Client: The target is a winged helix DNA-binding domain-containing protein: MSGPLGDLDPVLTPPKRLAALAVLSNATTTDFTFLRDHLAVSDSDLSKQMAVLIDAEYVTATKSRGRGGSTTYKITRAGRNAFENHKRALERLIAG

The starting antibody Fv is: VH: QVQLQESGPGLVKPSETLSLTCTVSGFSPSIKHIHWVRQAPGKGLEWLGVIKSSGITEYNTPFTSRLTISVDTSKNQFSLKLSSVTAADTAVYYCARMDNMSFVHWGQGTLVTVSS VL: EIVLTQSPDFQSVTPKEKVTITCRASQSVDDYLHWYQQKPDQSPKLLIKHATTLESGIPSRFSGSGSGTDFTLTINSLEAEDAATYYCQQGDDKPFTFGQGTKLEIK

This is the structural model for those sequences.
Amino acid sequence: MSGPLGDLDPVLTPPKRLAALAVLSNATTTDFTFLRDHLAVSDSDLSKQMAVLIDAEYVTATKSRGRGGSTTYKITRAGRNAFENHKRALERLIAG
Amino acid sequence: QVQLQESGPGLVKPSETLSLTCTVSGFSPSIKHIHWVRQAPGKGLEWLGVIKSSGITEYNTPFTSRLTISVDTSKNQFSLKLSSVTAADTAVYYCARMDNMSFVHWGQGTLVTVSS
Amino acid sequence: EIVLTQSPDFQSVTPKEKVTITCRASQSVDDYLHWYQQKPDQSPKLLIKHATTLESGIPSRFSGSGSGTDFTLTINSLEAEDAATYYCQQGDDKPFTFGQGTKLEIK
Repeated sequence: MSGPLGDLDPVLTPPKRLAALAVLSNATTTDFTFLRDHLAVSDSDLSKQMAVLIDAEYVTATKSRGRGGSTTYKITRAGRNAFENHKRALERLIAG
Repeated sequence: QVQLQESGPGLVKPSETLSLTCTVSGFSPSIKHIHWVRQAPGKGLEWLGVIKSSGITEYNTPFTSRLTISVDTSKNQFSLKLSSVTAADTAVYYCARMDNMSFVHWGQGTLVTVSS
Repeated sequence: EIVLTQSPDFQSVTPKEKVTITCRASQSVDDYLHWYQQKPDQSPKLLIKHATTLESGIPSRFSGSGSGTDFTLTINSLEAEDAATYYCQQGDDKPFTFGQGTKLEIK
């Protein structure tokens, strides 16, 4: 797709994934519980959304053992760049 | 538990296409991030490219015109094709699974020799 | 492209001694620096991920340290089976790159 819509990152077009990466762009790391509560989504929906970000290599995940399986997410360089590029693409789109 | 195995012809003629298959087993529920890396004899490791579970591919810059990485999900098989090969493409070729940006599982590697 | 430079290229070491191998990145790779061991005719084996985390099944004599641009792999009390070539790899930015390798021999 060419034009302003073609500049949007399809991984980040869904609001939940955009919001997740926005949190991580600011905090660098966050845990599953905080992110789930912040986005107001179910465990399974968060897991699904984060799996897409991990597959895109925008986020890494570390699971702790023996503590109920808590997960910590961390943004990658590719994730920061994708967020900034997508943000610029949205700004261009909105500005007309 | 995850196992990767490369297969393909060990000898390829110059100007022809090198074609390799990586078969993945022991991985459930889904296949993630299969990368290709090569190592010329006596040399270091060179990343070639990746195919993600989404089907998106990314290639190292020198290979963008010659390299195709694909997947057949019905067979859990990943393929690499490198066209217009020369002697410089002689190497051991590995497929590897990346997790959290590190190569956690490697195949045994297969030597491909480009010779007349 | 991020260049990783290892030091030394080669080292011959007596068993039970401590070995230090360094890897310097041409720009920060955060903690996305990983270490591999490769023995002759074998594929690389992950030793240390994310600069400091020992991979499951790797002996505790291996450790990693550093962040950003300067990283170290340490082998405490070297064993004969540790004779191999060691590579660092950055996973921060594509193309993913490896150091040139450090060949370790046992006297």

Consultant: All the structures and outcomes here come from computational predictions of the binding interface, not from measurements.

Client: Numbering sequentially along each chain, the first mutant has heavy-chain N100H and light-chain Y32D. What happens?

Consultant: Heavy-chain Asn100 rests against target Thr60 and hydrogen-bonds to the Ala61 backbone. Light-chain Tyr32 lies against target Thr60 and Thr76, hydrogen-bonding to Thr60 and the Ile75 backbone. This mutant is predicted to bind far more weakly. It has no reliable modelled placement, and neither mutation can be blamed individually.

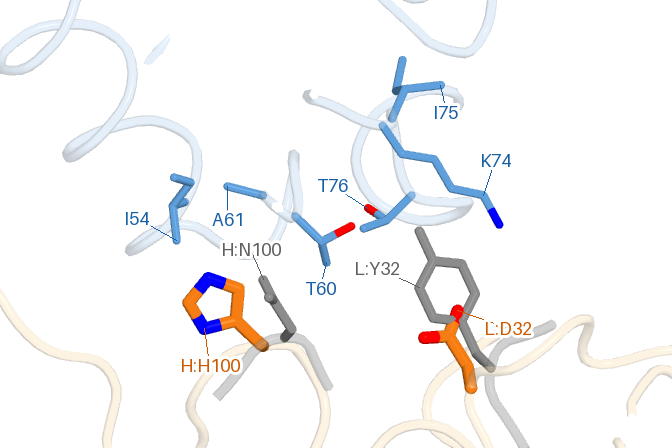
Heavy-chain N100H and light-chain Y32D near target Thr60, Ala61, Ile75 and Thr76, with old side chains gray, new ones orange and target residues blue. Each close-up shows one of several predicted models, with close polar atoms joined by dashes; the text goes by what most predictions agree on, which may be fewer bonds.

Client: What about light-chain D30Y?

Consultant: Asp30 forms a salt bridge with target Lys74. Replacing it is predicted to be harmful. The new contacts are uncertain, but tyrosine lacks the negative charge that probably suits this spot.

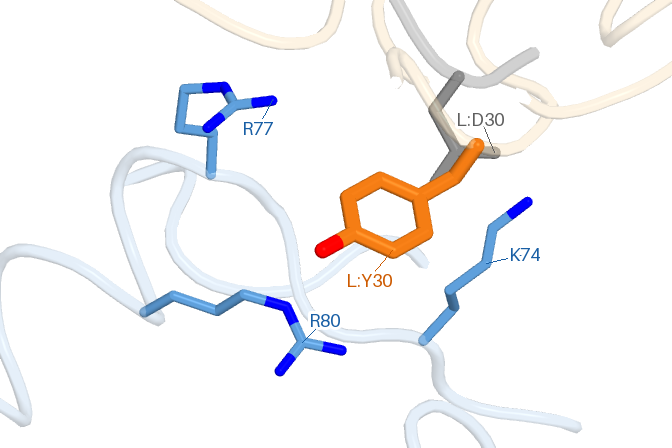
Light-chain D30Y with target Lys74, Arg77 and Arg80.

Client: And heavy-chain K52Q with light-chain Y32F?

Consultant: Heavy-chain Lys52 only grazes target Glu57, while light-chain Tyr32 meets target Thr60, Ile75 and Thr76. The pair is predicted to be very harmful. A charge and a hydroxyl disappear together, and without a dependable structure the cause stays unclear.

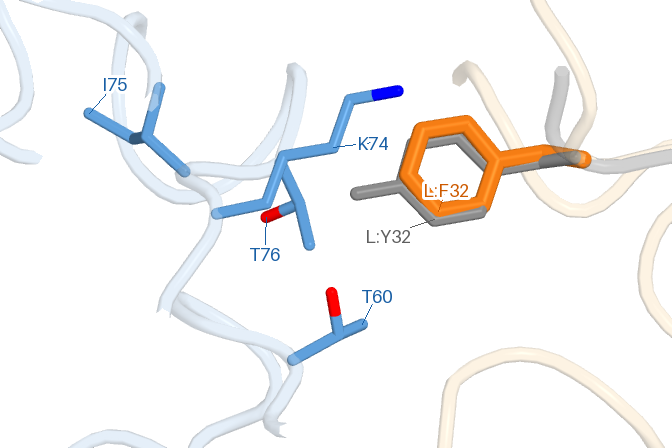
Light-chain Y32F with target Thr60, Lys74, Ile75 and Thr76.

Client: What does light-chain Y32S do alone?

Consultant: It replaces the ring and hydroxyl that make those same contacts, and is predicted to be harmless, though no improvement. Serine makes no consistent contact, which suggests that the tyrosine matters less than its appearance implies. The start remains the parent sequence.

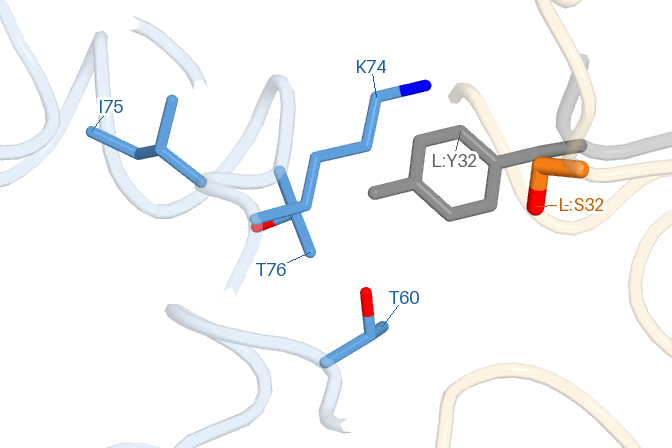
Light-chain Y32S beside target Thr60, Lys74, Ile75 and Thr76.

Client: How about heavy-chain I56K with light-chain G91S?

Consultant: Neither original residue touches the target consistently. The mutant is predicted to bind far more tightly and becomes the parent sequence. Heavy-chain Lys56 just brushes target Gly6, light-chain Ser91 has no lasting contact, and light-chain Tyr32 loses its hydrogen bond to target Thr60. These contacts do not explain the gain, and neither mutation can take sole credit.

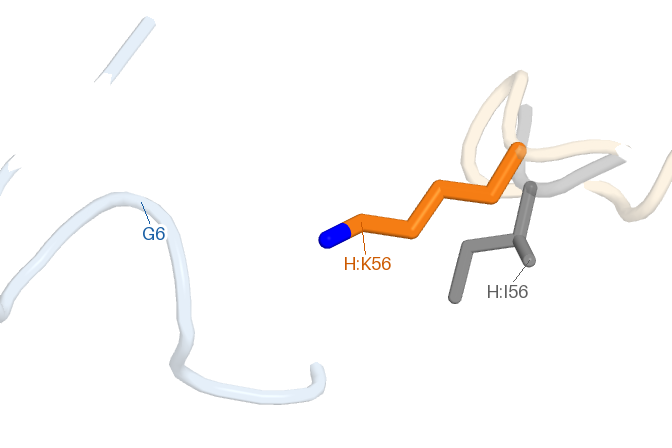
Heavy-chain I56K near target Gly6, with the old binder overlaid on the new pose.

Client: What follows from heavy-chain I31T?

Consultant: Ile31, in CDR-H1, has no regular partner on the target. The mutation is predicted to be helpful and is carried forward. Thr31 lightly touches target Asp55, and heavy-chain His33 gains a hydrogen bond to the backbone of target Ala56. A smaller, more polar residue may let the loop settle better.

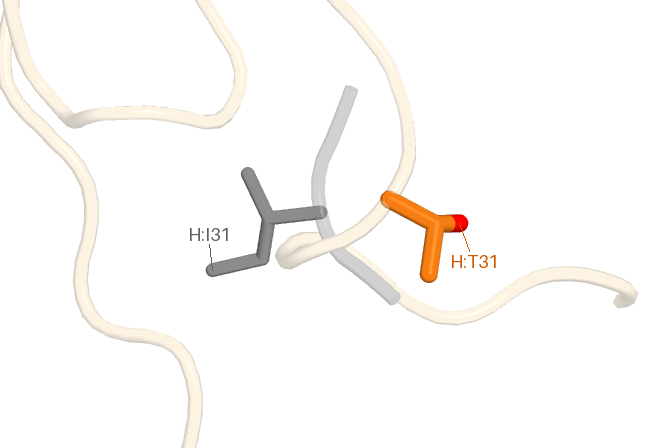
Heavy-chain I31T, with no target residue close enough to be drawn.

Client: And next door, heavy-chain K32D?

Consultant: Lys32 leans on target Asp55 and forms a salt bridge with it. With aspartate there, the antibody is predicted to bind far more weakly. Two negative charges now sit close together and probably repel. Heavy-chain Arg97 picks up a salt bridge to target Asp55, apparently without making up the loss.

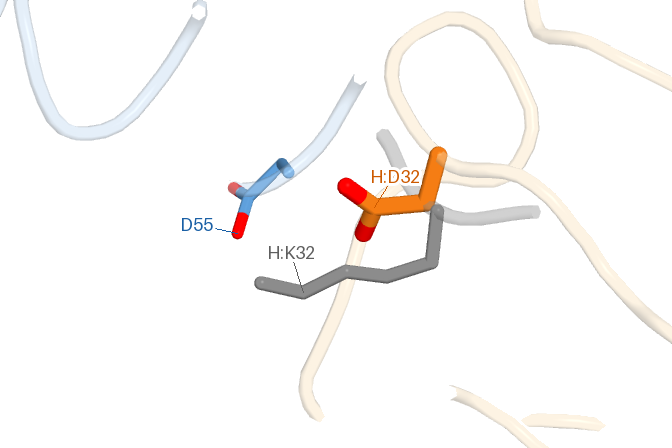
Heavy-chain K32D with target Asp55.

Client: What if heavy-chain M101V comes with light-chain D92K?

Consultant: Heavy-chain Met101 nestles against target Glu57, Thr60 and Thr76. Light-chain Asp92 holds target Arg77 through a salt bridge and a backbone hydrogen bond. This combination is predicted to be very harmful, and no trustworthy arrangement emerges. Valine may be too short, or lysine may repel the arginine, but the effects cannot be separated.

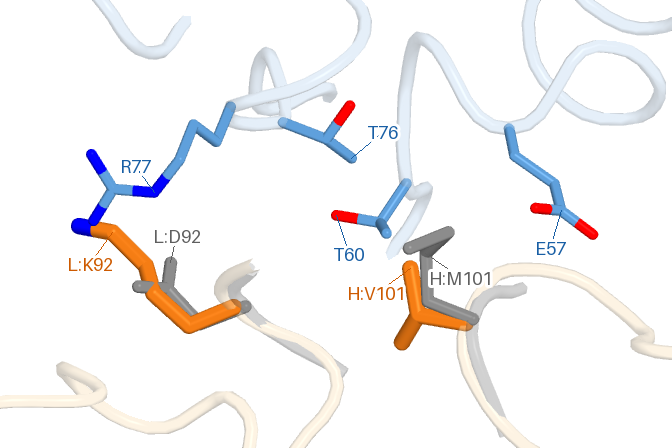
Heavy-chain M101V and light-chain D92K, overlaid on the earlier design's pose, with target Glu57, Thr60, Thr76 and Arg77.

Client: And heavy-chain M101L with light-chain D92S?

Consultant: The same methionine packing and aspartate salt bridge are in play. The mutant is predicted to bind much more weakly. Heavy-chain Leu101 keeps methionine's partners, but light-chain Ser92 scarcely reaches target Arg77. Heavy-chain Met98 comes away from target Glu57, while light-chain Tyr32 regains its hydrogen bond to target Thr60. Either leucine's branched shape or the weaker hold on the arginine could be responsible.

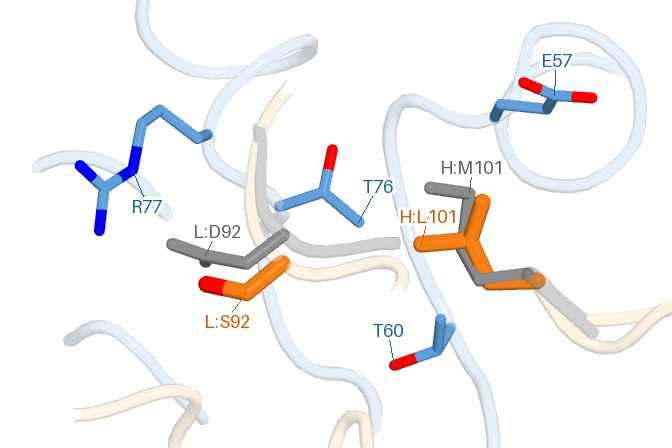
Heavy-chain M101L and light-chain D92S with target Glu57, Thr60, Thr76 and Arg77.

Client: How does heavy-chain N100L fare?

Consultant: Asn100, in CDR-H3, touches target Thr60 and hydrogen-bonds to the Ala61 backbone. Leucine is predicted to be very harmful. It lies against target Ile54 and Ala61 and makes a backbone hydrogen bond to Thr60, while heavy-chain Met101 loses its packing against that threonine. Hydrophobic contact seems a poor substitute for an amide bonding to this target strand.

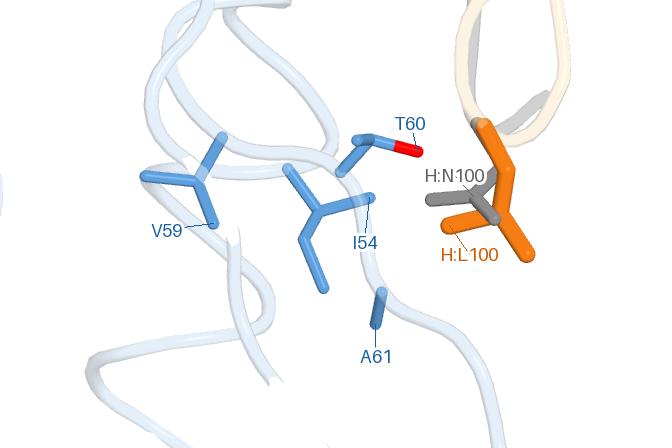
Heavy-chain N100L with target Ile54, Val59, Thr60 and Ala61.

Client: What about a polar residue there, heavy-chain N100S?

Consultant: This again replaces the amide that meets target Thr60 and Ala61, and the result is predicted to bind far more weakly. Serine only skims both, so polarity without reach is probably insufficient. Other contacts shift too. Heavy-chain Lys32 lets go of target Asp55, and heavy-chain His33 switches from the target backbone at Ala56 to Asp55. Heavy-chain Ser53 and light-chain Tyr32 gain hydrogen bonds to target Asp55 and Thr60, respectively.

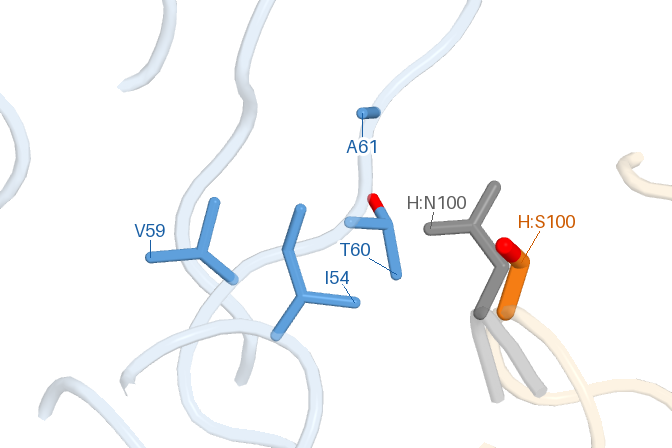
Heavy-chain N100S with target Ile54, Val59, Thr60 and Ala61.

Client: And heavy-chain M98L?

Consultant: Met98 sits against target Glu57. The swap is predicted to be harmless, with no real gain, so the parent sequence stays. Leucine makes the same contact, suggesting that either hydrophobic shape fits.

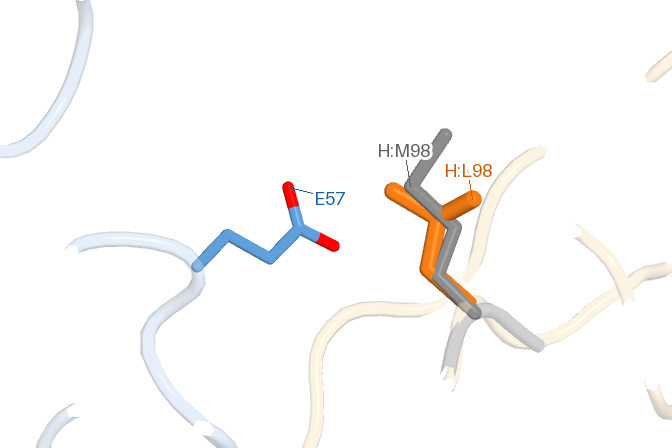
Heavy-chain M98L with target Glu57.

Client: What does heavy-chain K32R do?

Consultant: Lys32 provides packing and a salt bridge at target Asp55. The arginine mutant is predicted to bind more tightly and becomes the parent sequence. Both interactions persist, and the broader guanidinium group may meet the carboxylate with better geometry. Together with K32D, this points to a preference for positive charge.

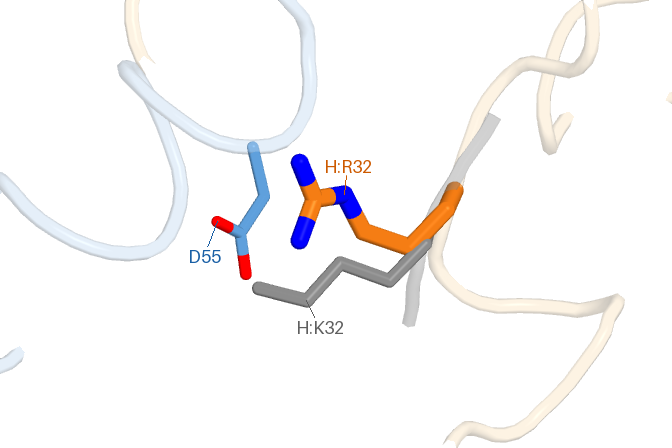
Heavy-chain K32R with target Asp55.

Client: How about heavy-chain H33N?

Consultant: His33 rests on target Ala56 and Glu57 and hydrogen-bonds to the Ala56 backbone. Asparagine is predicted to be helpful and is kept. It preserves that bond and the Glu57 packing, and trades the Ala56 packing for a hydrogen bond to Glu57. Heavy-chain Ser54 also settles against target Pro10. The compact amide probably matches these polar groups better.

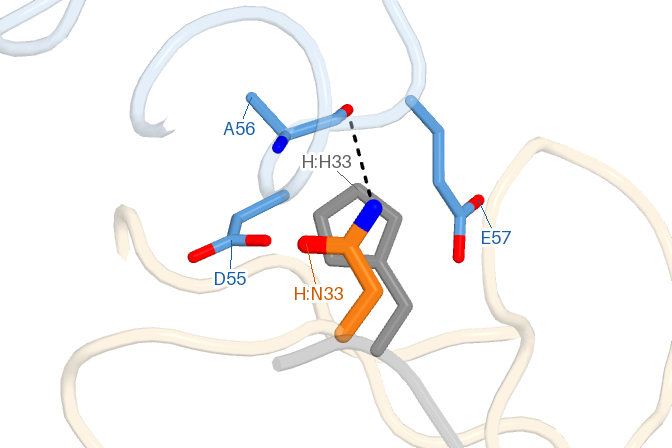
Heavy-chain H33N with target Asp55, Ala56 and Glu57.

Client: What happens with light-chain D31W?

Consultant: Asp31 forms a salt bridge with target Lys74. Predicted binding is about unchanged, and the mutation is not kept. Tryptophan lies against target Thr62 instead, and light-chain Tyr32 loses its packing with target Lys74. The new contact may offset those losses.

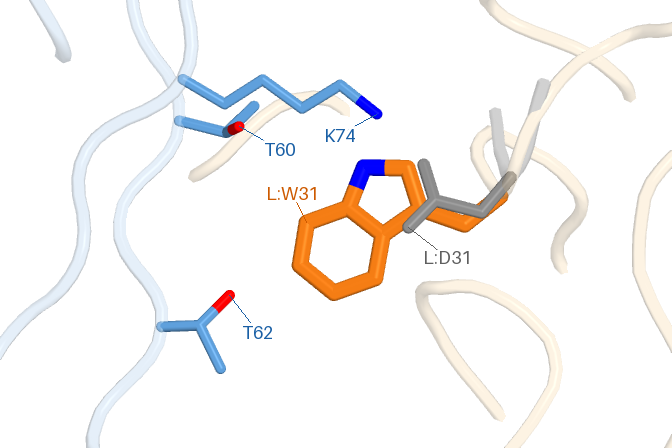
Light-chain D31W with target Thr60, Thr62 and Lys74.

Client: And light-chain D92W?

Consultant: Asp92 has its salt bridge and backbone hydrogen bond to target Arg77. Tryptophan is predicted to be harmless but no better, so the parent sequence stands. Its ring rests against the arginine, while light-chain Tyr32 loses its bond to the target's Ile75 backbone. Packing can apparently replace charge pairing here. That casts some suspicion on the heavy-chain Met101 mutations in the earlier pairs, without isolating them.

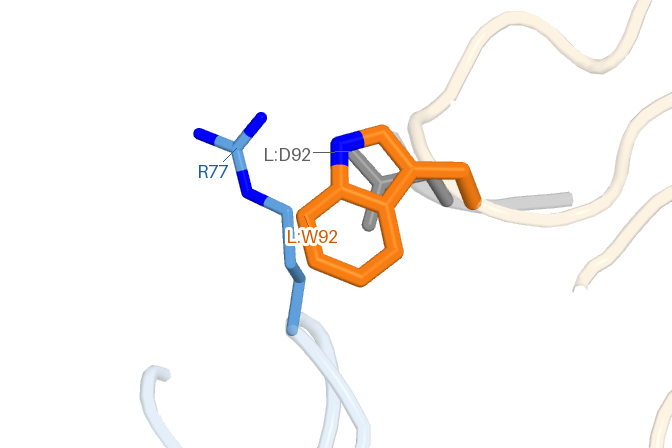
Light-chain D92W with target Arg77.

Client: Which design ranks best overall?

Consultant: The one carrying heavy-chain I31T, K32R, H33N and I56K with light-chain G91S. It has a confidently modelled interface and is predicted to bind far more tightly than the start: VH: QVQLQESGPGLVKPSETLSLTCTVSGFSPSTRNIHWVRQAPGKGLEWLGVIKSSGKTEYNTPFTSRLTISVDTSKNQFSLKLSSVTAADTAVYYCARMDNMSFVHWGQGTLVTVSS VL: EIVLTQSPDFQSVTPKEKVTITCRASQSVDDYLHWYQQKPDQSPKLLIKHATTLESGIPSRFSGSGSGTDFTLTINSLEAEDAATYYCQQSDDKPFTFGQGTKLEIK

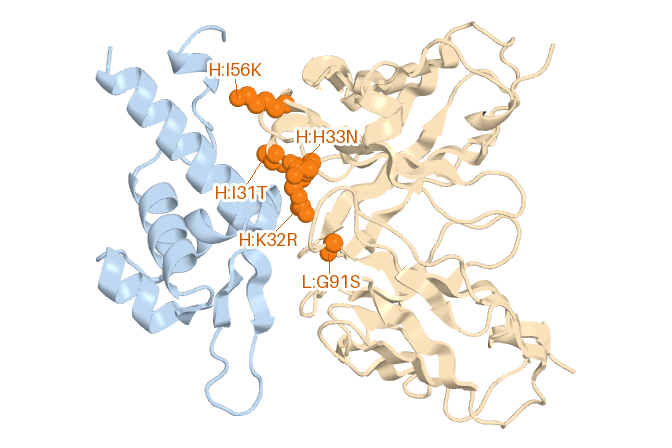
The whole final complex, with the target pale blue, the binder pale orange and side chains that differ from the start as orange spheres.

Client: So what does this target want from a binder?

Consultant: On the heavy chain, the predictions favor a positive residue at 32, preferably arginine, facing target Asp55. They favor asparagine at 33 for target Ala56 and Glu57, and asparagine at 100 for the target's Ala61 backbone. Threonine is preferred to isoleucine at 31, position 98 accepts methionine or leucine, and methionine is the cautious choice at 101. Heavy-chain Lys56 and light-chain Ser91 are supported only as a pair.

On the light chain, they favor aspartates facing target Lys74 and Arg77, most clearly at 30, while 31 and 92 also tolerate tryptophan and 32 tolerates serine. They argue against tyrosine at light-chain 30, a negative charge at heavy-chain 32, and a shorter or hydrophobic replacement for heavy-chain Asn100.